# Designing a nanobody for a response regulator domain

The surface this nanobody covers is built from helices, a strand and the loops beside them, and it mixes small polar side chains with acidic and hydrophobic ones. It belongs to a response regulatory domain-containing protein from a Dehalococcoidia bacterium.

Target sequence: MQEQRRVLVVGRDTDDMDTVTSTLEGSGYSVTGTLHDDIAIDLAASSEFDAILMADMTQKERTELRGEVLRKQPKIKVVQAEGPESVLTLLKQALR

Starting nanobody: EVQLVESGGGLVQAGGSLRLSCVASGIIRSFHFHAWYRQPPGNERDWVATIQRTGTLYADSVKGRFTVSRDNAKNTLYLQMNSLEPEDTATYYCWDDQNNIWGQGTLVTVSS

Computed backbone of the complex, before any changes:
Amino acid sequence: MQEQRRVLVVGRDTDDMDTVTSTLEGSGYSVTGTLHDDIAIDLAASSEFDAILMADMTQKERTELRGEVLRKQPKIKVVQAEGPESVLTLLKQALR
Amino acid sequence: EVQLVESGGGLVQAGGSLRLSCVASGIIRSFHFHAWYRQPPGNERDWVATIQRTGTLYADSVKGRFTVSRDNAKNTLYLQMNSLEPEDTATYYCWDDQNNIWGQGTLVTVSS
């Protein structure tokens, strides 16, 4: 079986999370989503992901989470999106 | 307000099995991110397993031994634990990401 790319999605808004995860799952990604940075860090410390996608976050929040996650998984691709409309395009570019 | 109640914990010999349940009293949303965590005596809470709409994810220490599942008709999350080891001794917690809530925990003790 062909191995799916694994994406960790971190956000703040429940409806955006549902939209983002559904969009990515529909494109064949294995998606784990959380609304909480401490959970995202726990997951990054315990399991490998090809990318982390950060949505609905301030620049300060993104910078802090990026630092924590890269310390756990230095090779993870970091994708920052303003909303669900651009997430697939940005993710495909990052994982090229 | 969502509440989570874990059950099924107890004393079991090494090599044995237990099935934990987590019953949710509120609405479970379609994106359904839920997790099991455990807290060994005197230690920090550790992630065990996650269930989401299209799949599951496991900590390396439990892969092949534990299985998480969900019965949406009963608003219940399950953790099947097989081939238990003394290192699995902990209070097990159910986590609801959307509502930011933990259950009260159920104690699992694995004797050698």
């Amino acid at each position: 079986m062909q191995e799916q790319r694994r994406v960790l999605v971190v956000g703040r808004d429940t409806d955006d999370m549902d939209t983002v995860t559904s969009t990515l799952e529909g494109s064949g990604y294995s998606v784990t989503g959380t609304l909480h940075d401490d959970i995202a860090i726990d997951l990054a410390a315990s399991s490998e992901f090809d990318a982390i996608l950060m949505a609905d976050m301030t620049q300060k929040e993104r910078t802090e989470l990026r630092g924590e996650v890269l310390r756990k998984q230095p090779k993870i691709k970091v994708v920052q999106a303003e909303g669900p409309e651009s997430v697939l395009t940005l993710l495909k570019q990052a994982l090229r | 307000e969502v509440q989570l109640v874990e059950s099924g914990g107890g004393l079991v010999q090494a090599g044995g099995s237990l099935r934990l349940s987590c019953v949710a009293s509120g609405i479970i949303r379609s994106f359904h991110f839920h997790a099991w965590y455990r807290q060994p005596p005197g230690n920090e809470r550790d992630w065990v397993a996650t269930i989401q709409r299209t799949g599951t994810l496991y900590a390396d220490s439990v892969k092949g031994r534990f299985t998480v599942s969900r019965d949406n008709a009963k608003n219940t999350l399950y953790l099947q634990m097989n081939s238990l080891e003394p290192e699995d001794t902990a209070t097990y917690y159910c986590w609801d990401d959307q509502n930011n809530i933990w259950g009260q925990g159920t104690l699992v003790t694995v004797s050698s």

All structures and outcomes here come from a prediction model and may not reflect real binding. Residues are numbered sequentially along each chain, not by an antibody numbering scheme. Every edit is made to the nanobody, on the best design so far.

## L57→Y

Problem: Is the L57→Y design predicted to be a stronger or weaker binder than the starting design?

Solution: Much weaker. The binder's L57, in CDR2, rests against target S47 and F49. Tyrosine brings a rigid ring and a hydroxyl, but the model cannot place this design reliably, so contacts do not explain the loss.

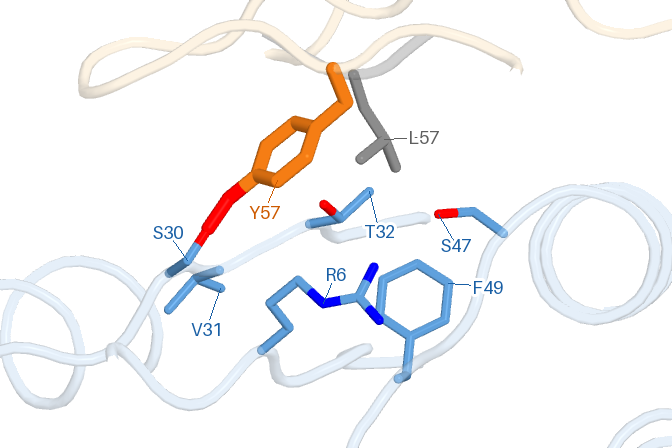
L57→Y near target T32, S47 and F49, with the old side chain gray, the new one orange and target residues blue. Only one of the repeated predictions is pictured each time, with dashes for its possible hydrogen bonds; the description keeps to bonds found in a majority of the models.

## R53→F

Problem: Is the nanobody expected to bind the target better with R53→F?

Solution: No, worse. R53, in CDR2, forms a hydrogen bond with target S22 and a salt bridge with target E25. Phenylalanine can do neither, which is a likely cause, although the new pose is uncertain.

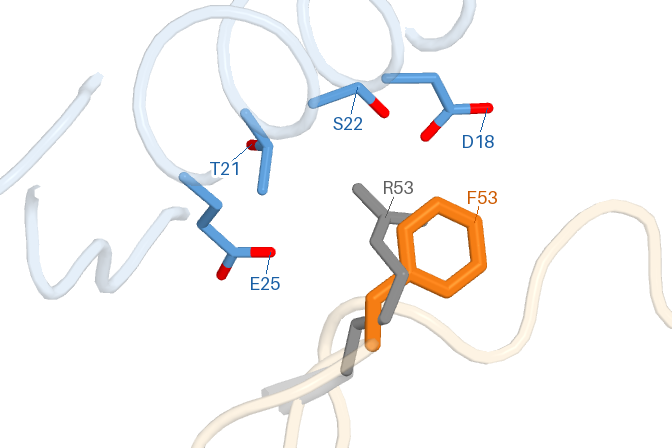
R53→F with target D18, T21, S22 and E25.

## L57→W

Problem: Does L57→W make the nanobody less effective at binding in the prediction?

Solution: Yes, less effective. The largest side chain replaces the leucine that lies against target S47 and F49. No dependable pose emerges to show how it fits.

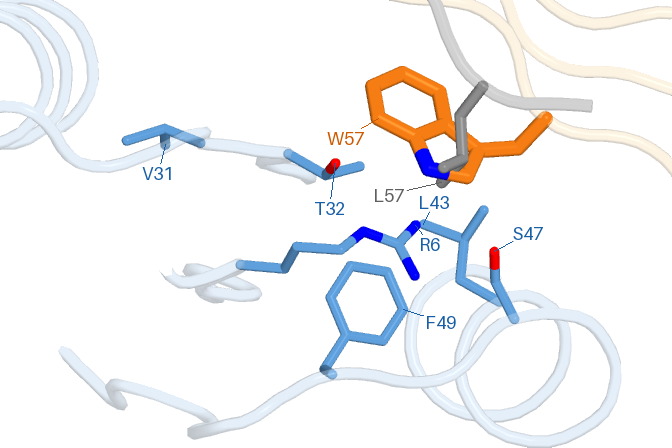
L57→W with target T32, L43, S47 and F49.

## F33→V

Problem: Is there any predicted binding benefit from F33→V?

Solution: None, it is a large liability. F33, in CDR1, covers target T32, G33, I39 and L43, where the strand meets a helix. Valine may be too short to span this patch, though its placement is unresolved.

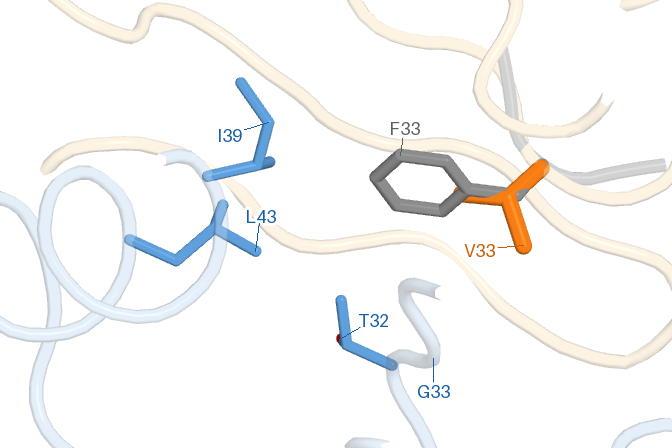
F33→V with target T32, G33, I39 and L43.

## D97→E

Problem: Is the D97→E design computed to be a stronger binder than the best design so far?

Solution: No, weaker. D97, in CDR3, sits against target T34 and hydrogen-bonds to it and to the backbone of L35, while its own backbone bonds to H36. Glutamate keeps the charge but extends it by one carbon. The pose is uncertain, but that extra reach may spoil the geometry.

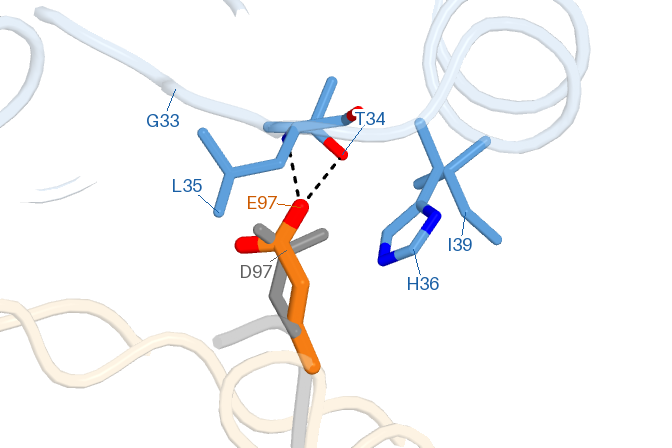
D97→E with target T34, L35 and H36.

## D97→S

Problem: What does D97→S do to the modelled binding?

Solution: It impairs binding severely. Serine is shorter than aspartate and uncharged, so it probably cannot bridge target T34 and L35 in the same way. There is no trustworthy pose to confirm this.

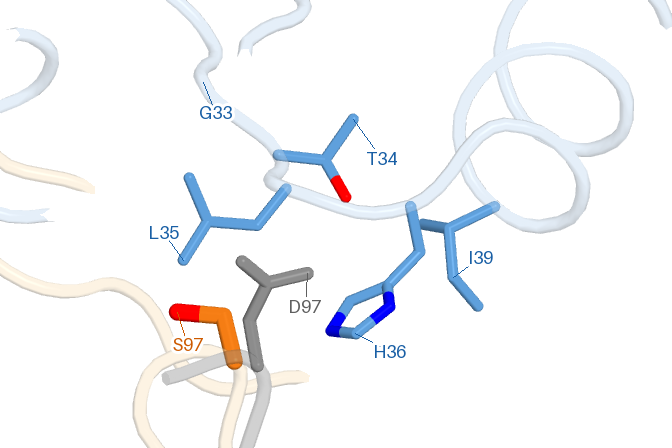
D97→S, laid onto the earlier design's pose, with target T34, L35 and H36.

## D97→N

Problem: Should we expect the D97→N design to bind more strongly or more weakly than the best design so far?

Solution: Far more weakly. Asparagine has nearly the shape of aspartate, but it is neutral and swaps a hydrogen-bond acceptor for a donor. The pose is again unresolved. Together, the substitutions suggest that target T34 and L35 call for both the charge and the length of aspartate.

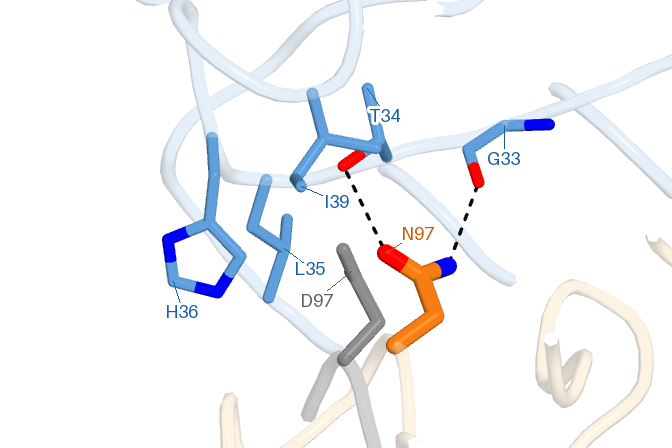
D97→N with target T34, L35 and H36.

## L57→F

Problem: Does the nanobody bind better in the model with L57→F?

Solution: No, worse. A purely hydrophobic ring might seem a natural partner for target F49, which the leucine touches, yet no reliable pose results. On the starting design, phenylalanine, tyrosine and tryptophan all fall short here, for reasons the contacts do not reveal.

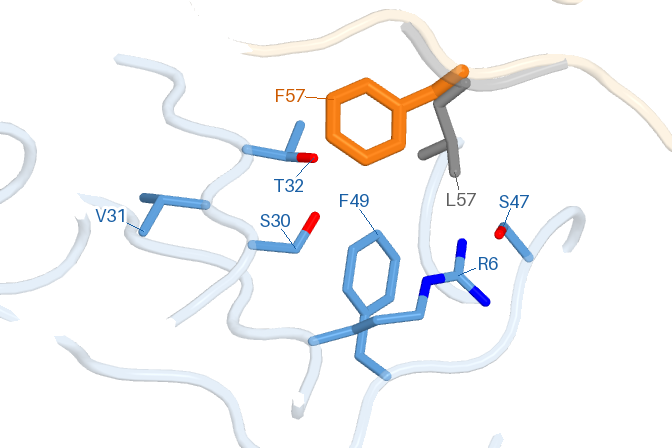
L57→F, laid onto the earlier design's pose, with target T32, S47 and F49.

## F33→L

Problem: Is F33→L expected to make the nanobody less effective at binding?

Solution: No, far more effective. Where phenylalanine pressed on target T32, G33, I39 and L43, leucine only grazes the first three. The gains appear elsewhere: binder T54 meets target V31 and hydrogen-bonds to its backbone, and binder Q98 bonds to target T14.

Leucine may let the neighbouring loops settle closer while keeping a reach that valine lacks. The edit is carried forward.

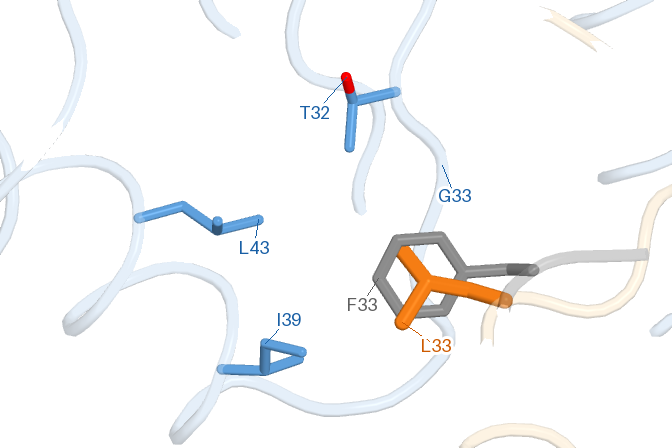
F33→L with target T32, G33, I39 and L43.

## F31→G

Problem: Does the model find any binding benefit from F31→G?

Solution: None, it is a liability. F31, in CDR1, leans on target T14 and D18, whereas glycine merely brushes T21. Binder L33 and Y37 gain contact with target G33 and I39, but binder T54 stops resting on V31 and Q98 loses its bond to T14. This site seems to need a side chain that reaches the helix.

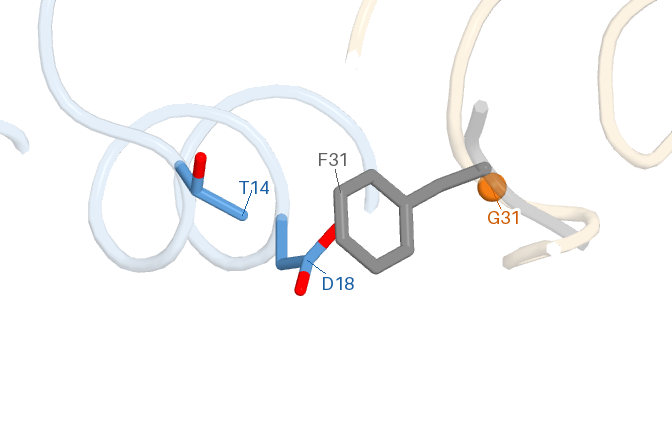
F31→G with target T14 and D18.

## G55→N

Problem: Is the G55→N design predicted to bind more strongly than the best design so far?

Solution: Yes, more strongly. G55, in CDR2, has no lasting contact with the target. Asparagine hydrogen-bonds to target S30, T32 and the backbone of V31. Its amide can both donate and accept, which suits a strand with exposed hydroxyls and backbone groups.

Binder T54 gives up its contacts with target E25 and V31, while L33 settles against T32 and T34, and R53 bonds to the backbone of D18. N55 joins L33 in the best design so far.

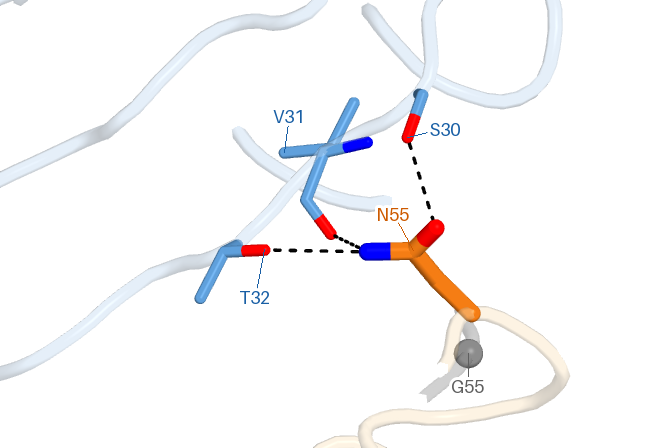
G55→N with target S30, V31 and T32.

## F31→K

Problem: What is F31→K expected to do to binding?

Solution: It enhances binding. Phenylalanine offers target T14 and D18 only nonpolar contact. Lysine also lies against D18 and adds a salt bridge to it, so it plausibly supplies the reach that glycine lacks along with a complementary charge.

Binder H32 gains a hydrogen bond to target D18, while R53 loses a salt bridge there. Binder Q98 moves from target L35 to T14, forming a hydrogen bond. The edit is kept.

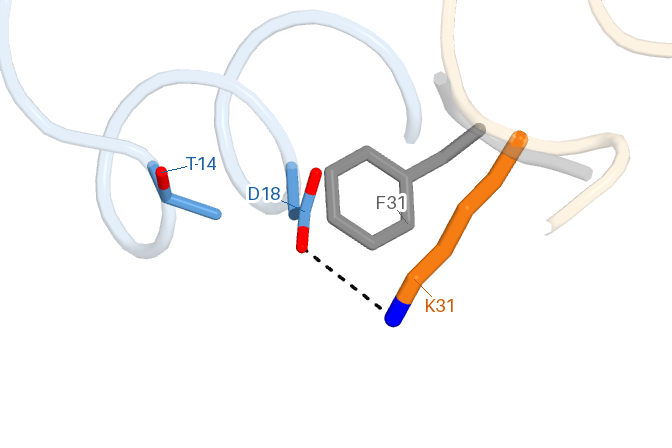
F31→K with target T14 and D18.

## L57→H

Problem: Is the L57→H design a stronger or weaker predicted binder than the best design so far?

Solution: Stronger. By now, the leucine touches target T32 and F49. Histidine fits against L43, S47 and F49 and hydrogen-bonds to T32 and S47. A ring with polar atoms appears to suit this mix of hydrophobic groups and hydroxyls.

Binder W47 gains contact with target I39 and D42, and binder T50 with I39. In exchange, binder Y37 loses its bond to D42, and K31 and L33 ease away from D18 and T32. H57 is carried forward.

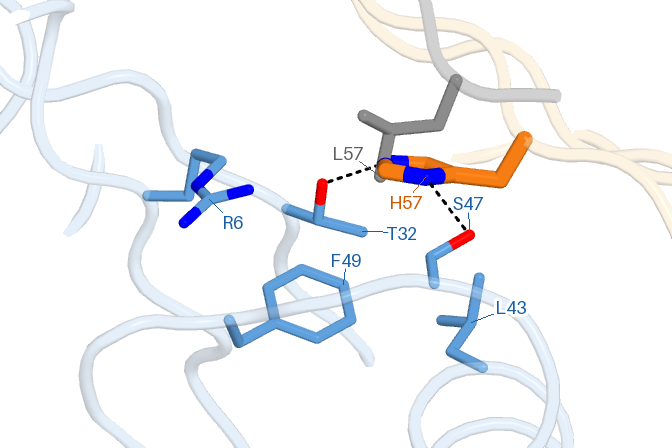
L57→H with target T32, L43, S47 and F49.

## L33→Q

Problem: Is binding predicted to be better with L33→Q?

Solution: No, much worse. L33 lightly touches target T32, G33, T34, I39 and L43. Glutamine makes a hydrogen bond to the backbone of G33, but binder W47 and T50 both lose contact with target I39. One new bond apparently cannot pay for putting a polar group beside this hydrophobic patch.

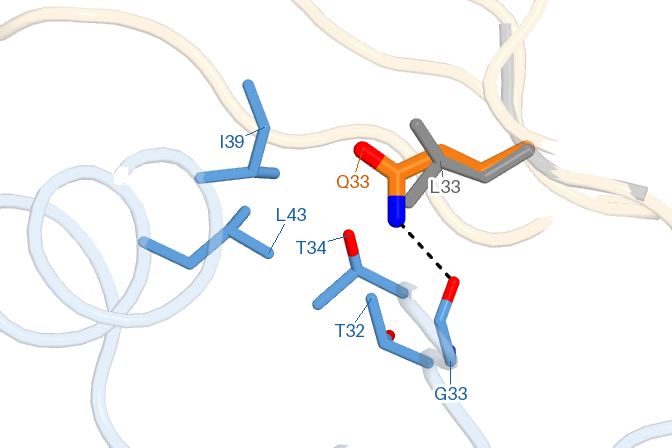
L33→Q with target T32, G33, T34, I39 and L43.

## R53→K

Problem: Does R53→K reduce the nanobody's computed ability to bind?

Solution: No, it is about equally effective. The arginine now simply lies against target E25. Lysine keeps that contact and forms a salt bridge, with no overall gain. Set beside the phenylalanine result, this suggests that either long, basic side chain will serve. R53 stays.

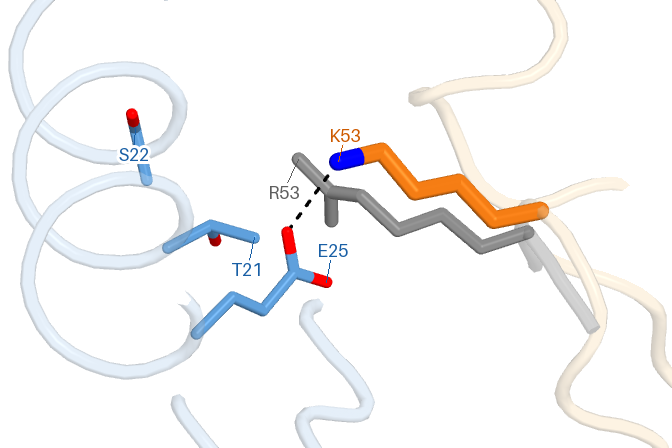
R53→K with target T21, S22 and E25.

## Q98→V

Problem: Is any binding benefit expected from Q98→V?

Solution: No real benefit or harm. Q98, in CDR3, touches target T14, and valine touches both T14 and L35. The added hydrophobic contact makes little difference, so the position seems tolerant. Q98 is retained.

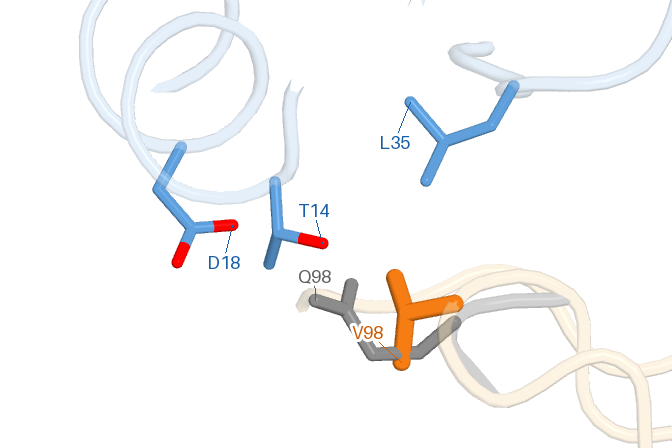
Q98→V with target T14, D18 and L35.

## A59→S

Problem: Is the A59→S design a stronger binder in the model than the best design so far?

Solution: No, roughly equivalent. A59, in CDR2, only skims target S46, and serine does the same. Its hydroxyl finds no partner on the target, which probably explains the lack of effect. A59 remains.

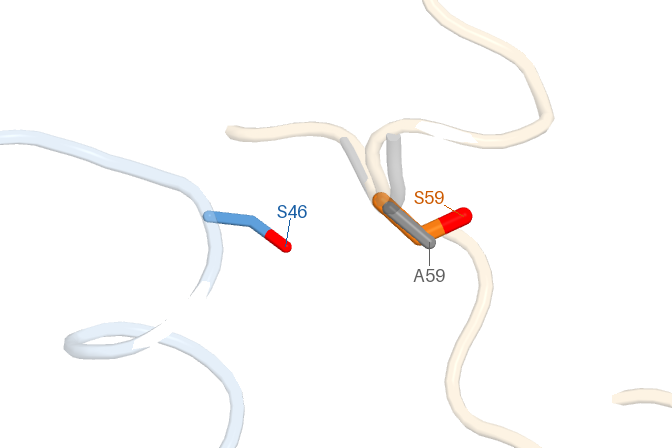
A59→S with target S46.

## H57→Y

Problem: What does H57→Y do to predicted binding?

Solution: It leaves binding about unchanged. Tyrosine keeps the hydrogen bond to target T32 and the contacts with L43, S47 and F49. It loses the bond to S47 but lies against T32. Nearby, binder T50 shifts from target I39 to L43, Q52 meets G33, and N55 gains a bond to T32. H57 stays.

Tyrosine was very costly in the starting design, yet here it matches histidine. The intervening edits at binder positions 31, 33 and 55 may have changed what this site accepts, though none can be singled out.

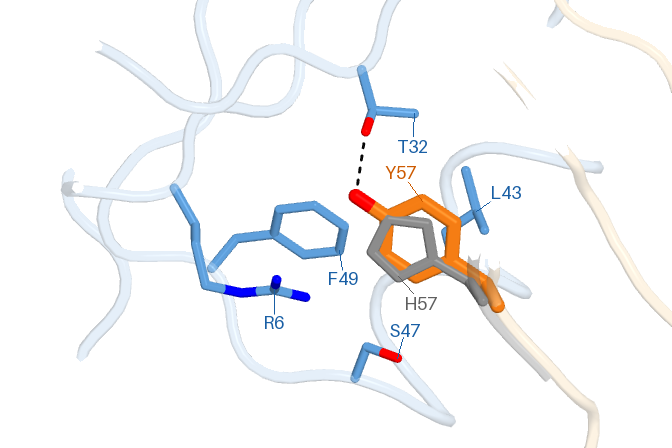
H57→Y with target T32, L43, S47 and F49.

## What this target wants from a binder

The best design overall carries F31→K + F33→L + G55→N + L57→H. It is predicted to bind far better than the start, with a confidently modelled interface.

Final nanobody: EVQLVESGGGLVQAGGSLRLSCVASGIIRSKHLHAWYRQPPGNERDWVATIQRTNTHYADSVKGRFTVSRDNAKNTLYLQMNSLEPEDTATYYCWDDQNNIWGQGTLVTVSS

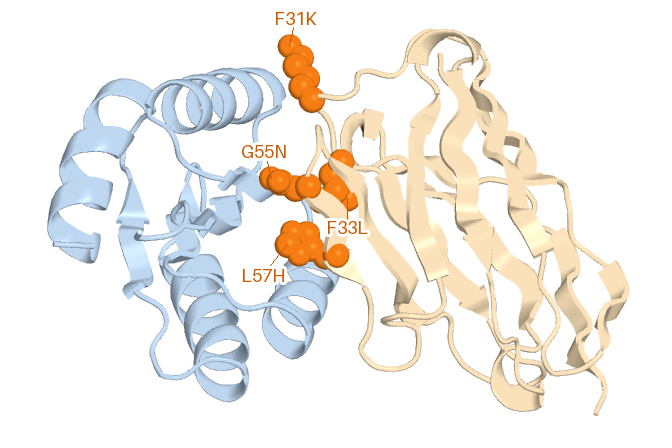
The final complex, with the target pale blue, the binder pale orange and side chains that differ from the start as orange spheres.

The predictions favor polar partners along the target's strand and the loop that follows it. Binder N55 bonds to S30 and the V31 backbone, Q52 to the G33 backbone, and D97 to T34, H36 and the L35 backbone. At binder position 57, they favor a ring that can hydrogen-bond to T32 while lying against L43 and F49: histidine or, with the other edits in place, tyrosine.

Facing the acidic helix, they favor long, basic side chains, with lysine at binder position 31 for target D18 and arginine or lysine at 53 for E25. Near target I39 and L43, they favor a medium-sized hydrophobic leucine at 33. Binder Y37, W47, T50 and W95 also cover I39, although those positions are untested. Positions 59 and 98 tolerate the substitutions tried.

The predictions argue against valine or glutamine at binder position 33, glycine at 31, phenylalanine at 53, and glutamate, serine or asparagine in place of D97. They also discourage large rings at 57 on the otherwise unedited nanobody, so an edit is best judged in the design that will carry it.